A phenylalanine on a strand, flanked by hydrophobic residues and a helix bearing glutamates, marks this site on the target, antibiotic biosynthesis monooxygenase.

Target sequence: MAIIVTFDLPGAGQELYDAVIARVTDGRGFARFADVGDPGLVSHAAGPVDGGFRVTEVWESAEALEAHAKTFGPILADLGHADLQPTIIPAHNVVVR

Starting binder, a helical minibinder of 63 residues: MKLEEALRALREEAGLSDDEFERFASRSRRAVRQAGLNPDGELTEDELEIVALIFYFAAQALQ

A model of the two together, with the target as the first chain:
Amino acid sequence: MAIIVTFDLPGAGQELYDAVIARVTDGRGFARFADVGDPGLVSHAAGPVDGGFRVTEVWESAEALEAHAKTFGPILADLGHADLQPTIIPAHNVVVR
Amino acid sequence: MKLEEALRALREEAGLSDDEFERFASRSRRAVRQAGLNPDGELTEDELEIVALIFYFAAQALQ
Repeated sequence: MAIIVTFDLPGAGQELYDAVIARVTDGRGFARFADVGDPGLVSHAAGPVDGGFRVTEVWESAEALEAHAKTFGPILADLGHADLQPTIIPAHNVVVR
Repeated sequence: MKLEEALRALREEAGLSDDEFERFASRSRRAVRQAGLNPDGELTEDELEIVALIFYFAAQALQ
């Protein structure tokens, strides 16, 4: 079952987002799905919000995100954000171009 | 399976202190409600996959 996942990064959240992306991509950046290599990722969008930075993703399954989280979880812990918890909801409908 | 049954099984298995379990369970219950799941109802297999993911992040927050 597909899921919609929102991470809300507080404060200087863009700096945290950029640091995670740099570590996951070994400095290459994230412009295409292949840059991260995450089977099951359907879409990724990230941007500033009042009080922080929001990342919204769609995943093919909860299992796919759990497998990916084993990669970025240690990175978040190193950066002092092991307690980051996303909002996770079932995706009733997913349409992408 | 219901959410409280899954939480009870995890408490017995993980060896958490009372304070750790309360924080884990509180985060998990909140996330289950935010997902629009019924915390008092039988969860489907698909819903239990979401609960497993919720538990993963709640456990990370204890680290």

Nothing here has been assayed; structures and effects on binding are all model predictions. Each round makes one or more swaps in the best binder so far, called the reference. Swapped residues belong to the binder, and the partners they touch belong to the target.

On the binder's second helix, Q34 only grazes target T87 and I89. Does Q34->E reduce the binder's hold? No, the predicted hold is about the same, and the reference stands. Glutamate stays just as peripheral, and new contacts elsewhere, with target K70 and Q85, bring no clear benefit.

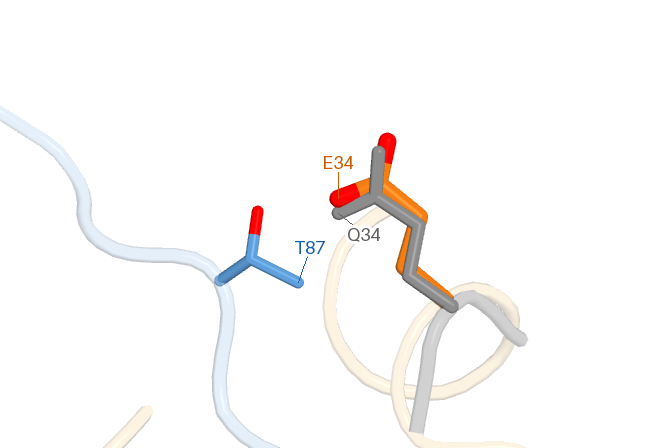
Q34->E beside target T87, with the old side chain gray, the new one orange and target residues blue. Each close-up shows one of several predicted models, with close polar atoms joined by dashes; the description keeps to bonds found in a majority of the models.

E49, on the third helix, brushes target A62. Does E49->Y strengthen or weaken the complex? It is predicted to do neither, so the swap is dropped. Tyrosine rests against target E63, but a ring on a charged side chain probably offers little.

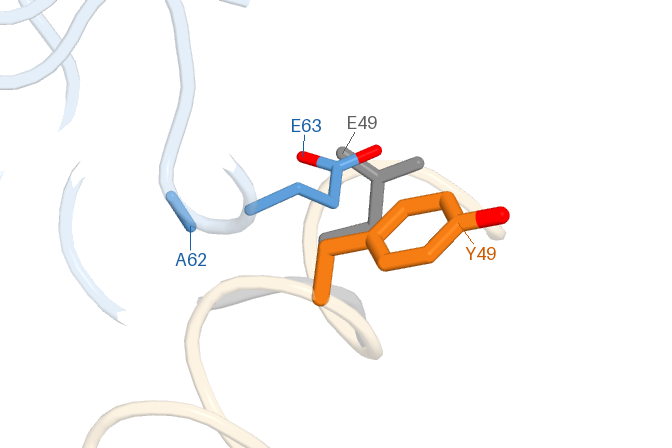
E49->Y with target A62 and E63.

Farther along that helix, Q60 scarcely reaches target G73 and A82. Does Q60->L gain or lose affinity? It gains predicted affinity and becomes the reference. Leucine packs against both residues, and the backbones of binder A61 and target A82 form a hydrogen bond, while contacts shift around binder Y56 and F57. The nonpolar glycine and alanine patch likely suits a hydrocarbon better than an amide.

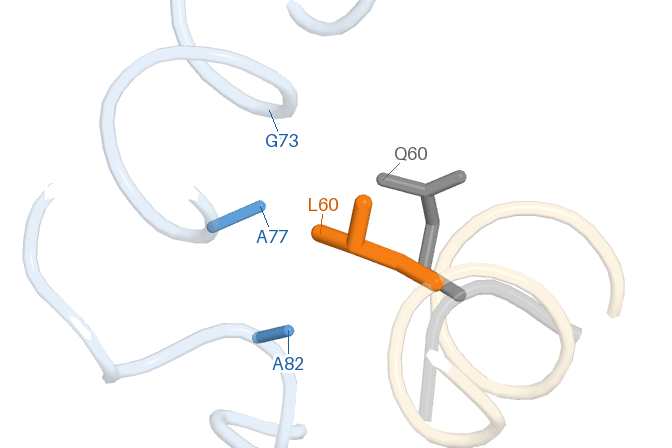
Q60->L with target G73, A77 and A82.

A52, on the third helix, lightly touches target E66. True or false: the A52->N variant binds less tightly? False; modelled binding is roughly equal, and alanine stays. Asparagine engages E66 no more closely, suggesting a position at the rim.

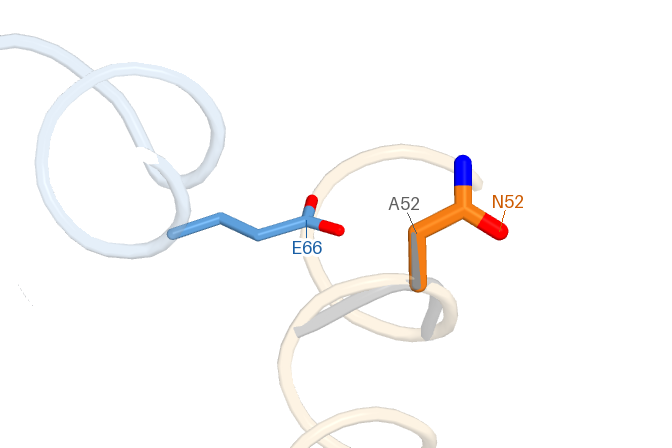
A52->N beside target E66.

Its neighbor L53 packs against target A62, L65, E66 and I88. Does L53->K loosen the hold? Yes, the predicted hold is reduced, and the swap is discarded. Lysine forms a salt bridge with E66 but loses I88, while binder D46 comes near the like-charged target E63. A long, charged side chain may fit poorly in this partly hydrophobic spot.

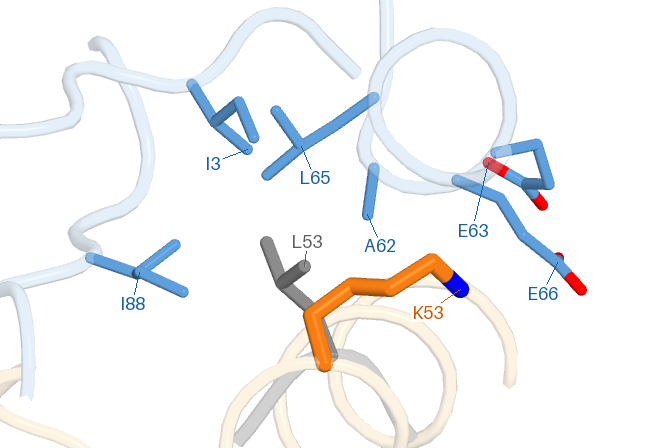
L53->K among target A62, L65, E66 and I88.

A31 on the second helix grazes target Q85, while I50 on the third lies against M1, I3 and P90. Do A31->S and I50->E together strengthen or weaken the complex? They weaken it in the model, and neither is kept. Serine hydrogen-bonds to Q85, and glutamate loses M1. Placing a charge on a hydrophobic patch is the likely cost, though this round cannot separate the swaps.

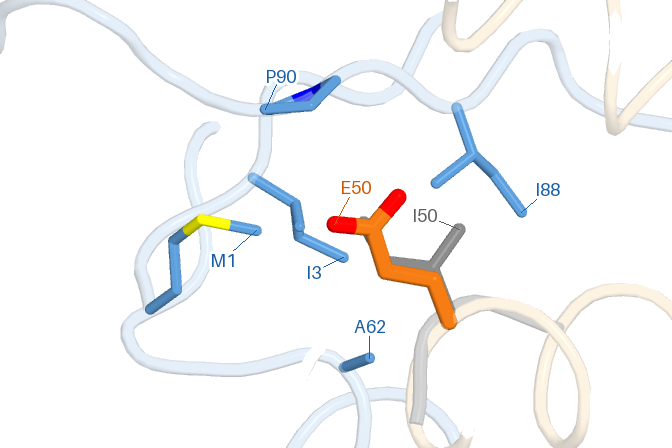
I50->E with target M1, I3 and P90.

I54, midway along the third helix, makes only glancing contact with target Q85 and I88. Does I54->Q gain or lose affinity? It loses a great deal of predicted affinity, so isoleucine stays. Glutamine touches the same residues just as lightly, and binder R27 loses a hydrogen bond to target D83 as other contacts form. These changes hardly explain so large a loss; perhaps the position supports the binder's own hydrophobic packing.

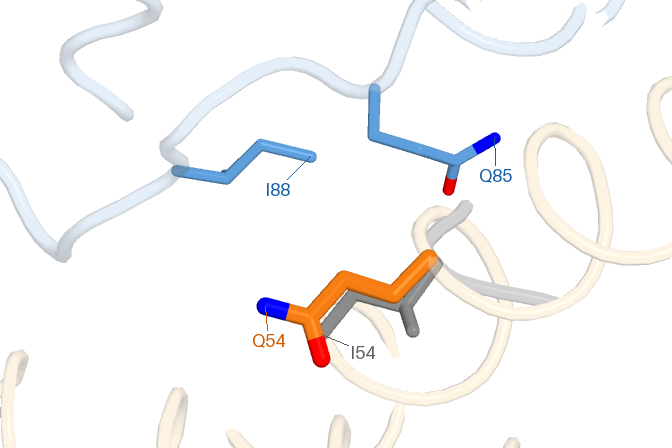
I54->Q beside target Q85 and I88.

L60 covers target G73 and A82, and A61 touches D83 while bonding to the A82 backbone. True or false: L60->Q with A61->S binds less tightly than the reference? True, it is predicted to bind less tightly and is set aside. Glutamine only skims A82, and serine keeps D83 but lacks the backbone bond. This fits the earlier preference for leucine, although serine may contribute.

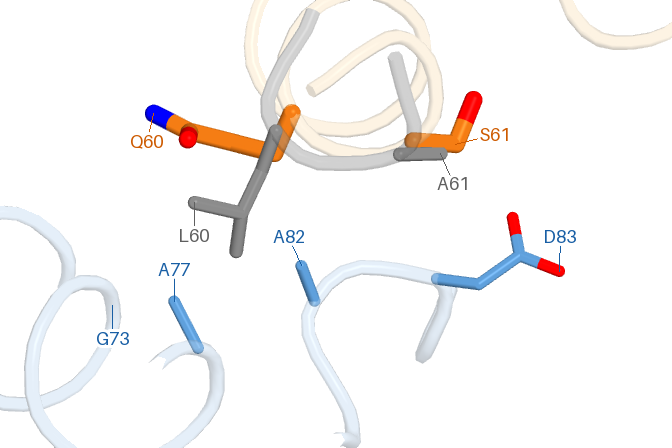
L60->Q and A61->S with target G73, A77, A82 and D83.

On the third helix, F57 nestles against target F7, F72 and P86, and L60 against G73 and A82. Do F57->R and L60->W reduce the hold? Yes, the predicted hold falls sharply, and both are dropped. The model cannot place this variant reliably, so its contacts are unknown. Charge among aromatic rings, excess bulk or both could be responsible.

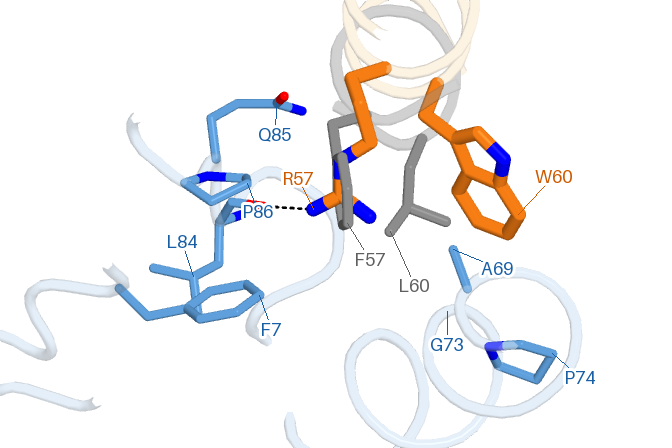
F57->R and L60->W near target F7, G73 and P86.

Y56, also on the third helix, lies along target A69 and K70 and hydrogen-bonds to the A69 backbone. Does Y56->Q strengthen or weaken the complex? It weakens the modelled complex, so tyrosine remains. Glutamine instead touches target E66 and bonds to its backbone, probably covering the target helix less well than a broad ring does.

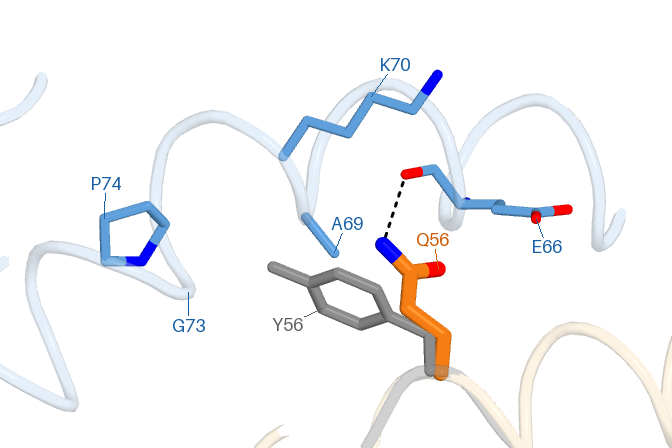
Y56->Q with target E66, A69 and K70.

With F57 seated against target F7, F72 and P86, does F57->Y gain or lose affinity? It loses computed affinity and is not kept. Tyrosine retains F7 and P86 but trades F72 for Q85, and binder L60 slips off target G73. The added hydroxyl seems hard to accommodate in these nonpolar surroundings.

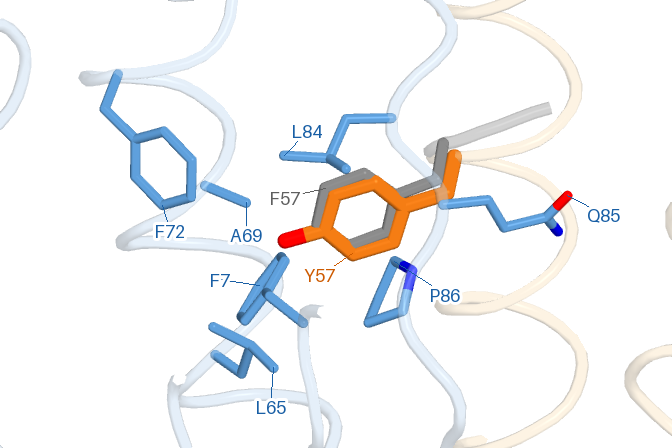
F57->Y among target F7, F72, Q85 and P86.

I50 rests on target M1, I3 and P90, while I54 brushes Q85 and I88. True or false: I50->W with I54->W binds less tightly? True, predicted binding is far weaker, and the reference stands. No trustworthy arrangement of the complex emerges. Tryptophans one helical turn apart may overcrowd this face, but neither can be blamed alone.

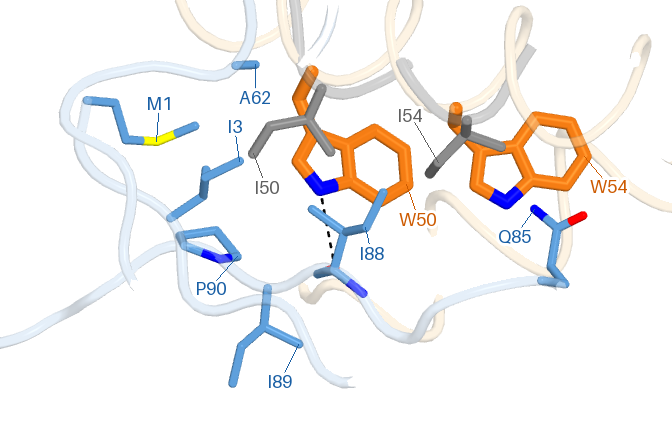
I50->W and I54->W near target M1, I3, Q85, I88 and P90.

Given the faint contact between A52 and target E66, does A52->T reduce the hold? No, the expected hold is essentially unaffected, and the swap is left behind. Threonine also just skims E66, consistent with a tolerant position at the edge.

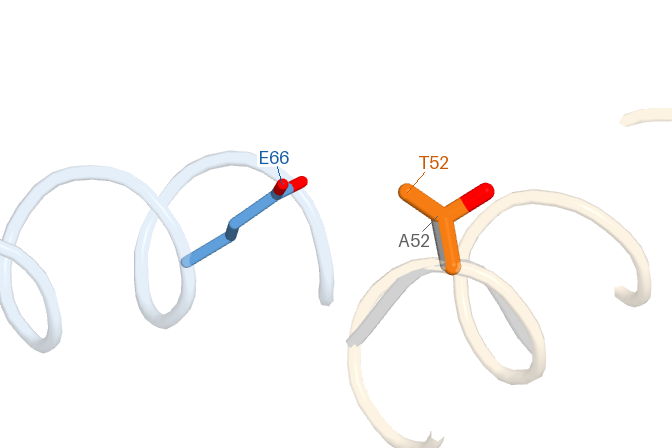
A52->T beside target E66.

A35 on the second helix grazes target I88, I89 and P90, and the binder's terminal Q63 grazes A77. Do A35->F and Q63->Y strengthen or weaken the complex? They are predicted to weaken it and are discarded. Phenylalanine spreads over target M1, I3, I88, I89 and P90, while tyrosine brushes A82. Binder D46 loses M1 and binder I50 loses I3, so the phenylalanine may displace useful packing, though neither swap is tested alone.

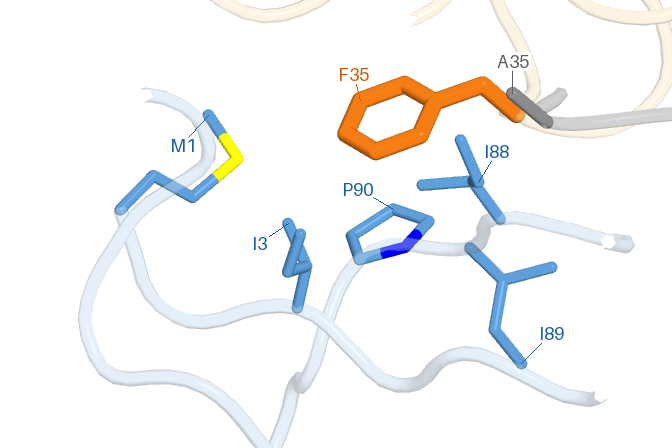
A35->F with target M1, I3, I88, I89 and P90.

L10, on the first helix, has no lasting contact with the target, and E49 sits near the like-charged target E63. Does L10->Y with E49->A gain or lose affinity? It gains predicted affinity, and both swaps enter the reference. Alanine packs against E63, tyrosine finds no steady partner, and the backbone of binder I54 bonds to target Q85. Relief of repulsion may help, but E49->Y also removes the charge without benefit, so small size or an indirect effect of Y10 could matter.

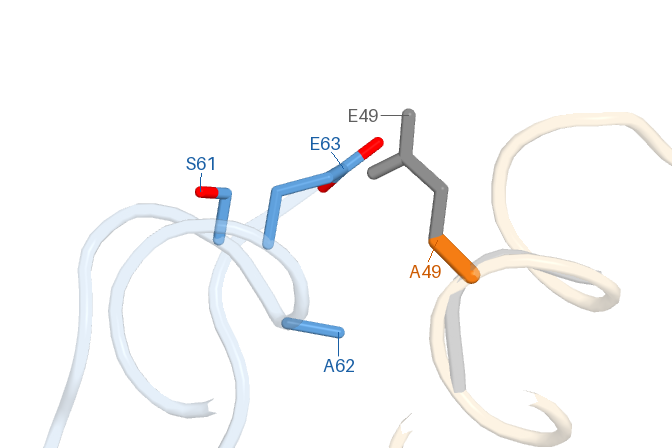
E49->A with target S61, A62 and E63.

L53 still presses against target A62, L65, E66 and I88. True or false: the L53->A variant binds less tightly? False; it is predicted to bind more tightly and becomes the reference. Alanine hardly reaches those residues, but binder I50 now packs against I88. Since lysine fares worse here, a short side chain plausibly lets the helix settle more comfortably.

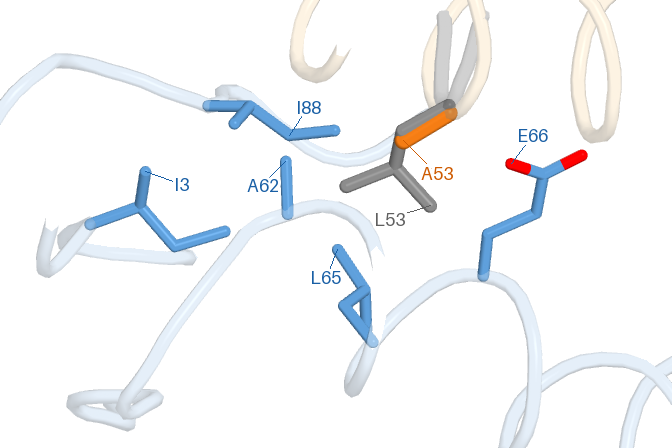
L53->A among target A62, L65, E66 and I88.

I54 now bonds through its backbone to target Q85. Does I54->L loosen the hold? No, the computed hold is much the same, and isoleucine stays. Leucine packs against target I88. Unlike glutamine or tryptophan, it preserves both size and hydrophobic character, which may be what this position needs.

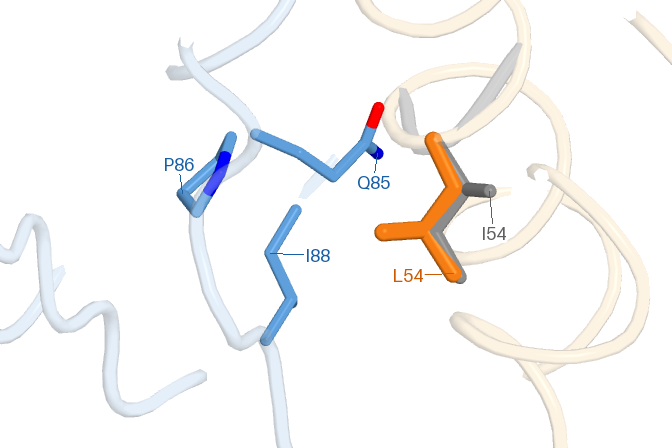
I54->L with target Q85, P86 and I88.

R27, on the second helix, hydrogen-bonds to the backbone of target D83 and leans on Q85. Does R27->K strengthen or weaken the complex? Neither, by prediction, so arginine remains. Lysine keeps both interactions, although binder A61 loses its bond to target A82. Either long, positive side chain apparently serves.

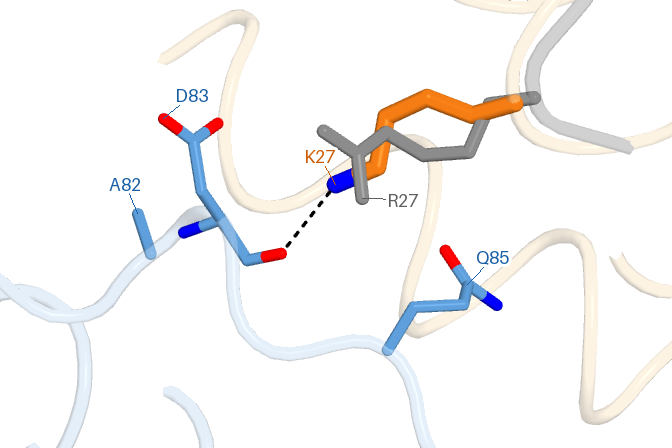
R27->K with target A82, D83 and Q85.

In the reference, F57 contacts target F7, A69, F72 and P86. Does F57->I gain or lose affinity? It loses predicted affinity by a wide margin and is dropped. Isoleucine touches A69, Q85 and P86 but neither target phenylalanine, while binder Y56 loses its hydrogen bond and binder L60 leaves target A82. Hydrophobicity alone seems insufficient without the reach and flat shape of the ring.

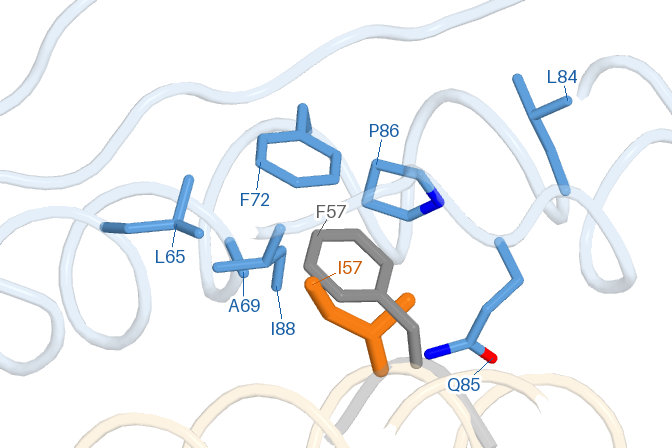
F57->I among target A69, F72, Q85 and P86.

The best design overall carries L10->Y, E49->A, L53->A and Q60->L, and is predicted to bind far better than the start.

Final sequence: MKLEEALRAYREEAGLSDDEFERFASRSRRAVRQAGLNPDGELTEDELAIVAAIFYFAALALQ

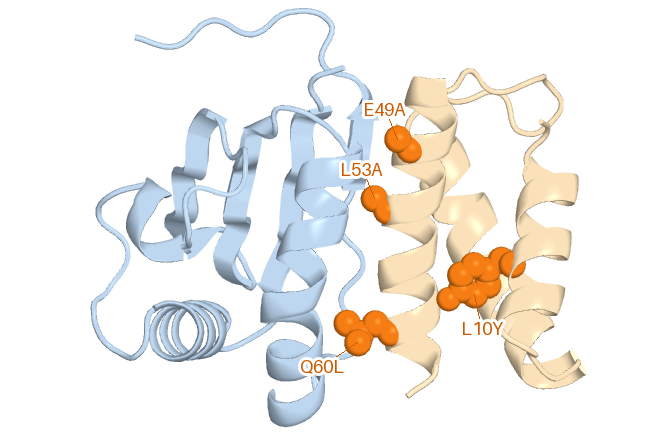
The whole final complex, with the target pale blue, the binder pale orange and side chains that differ from the start as orange spheres.

The predictions favor an interface carried by the binder's third helix. They want phenylalanine at 57 against target F7 and F72, tyrosine at 56 along target A69 and K70, and leucine at 60 over target G73 and A82. Medium-sized hydrophobic side chains suit position 54 and apparently 50, which meets target M1, I3, I88 and P90. Alanine is preferred at 53, and perhaps at 49, where it is tested only alongside Y10.

The target loop from A82 to Q85 takes hydrogen bonds from arginine or lysine at binder position 27 and from the binder backbone at 54, 58 and 61. Positions 34 and 52 tolerate the swaps tried. The predictions argue against charged or polar groups on the hydrophobic face, against even modest departures from phenylalanine at 57 and, less certainly, against crowding the interface with additional large rings.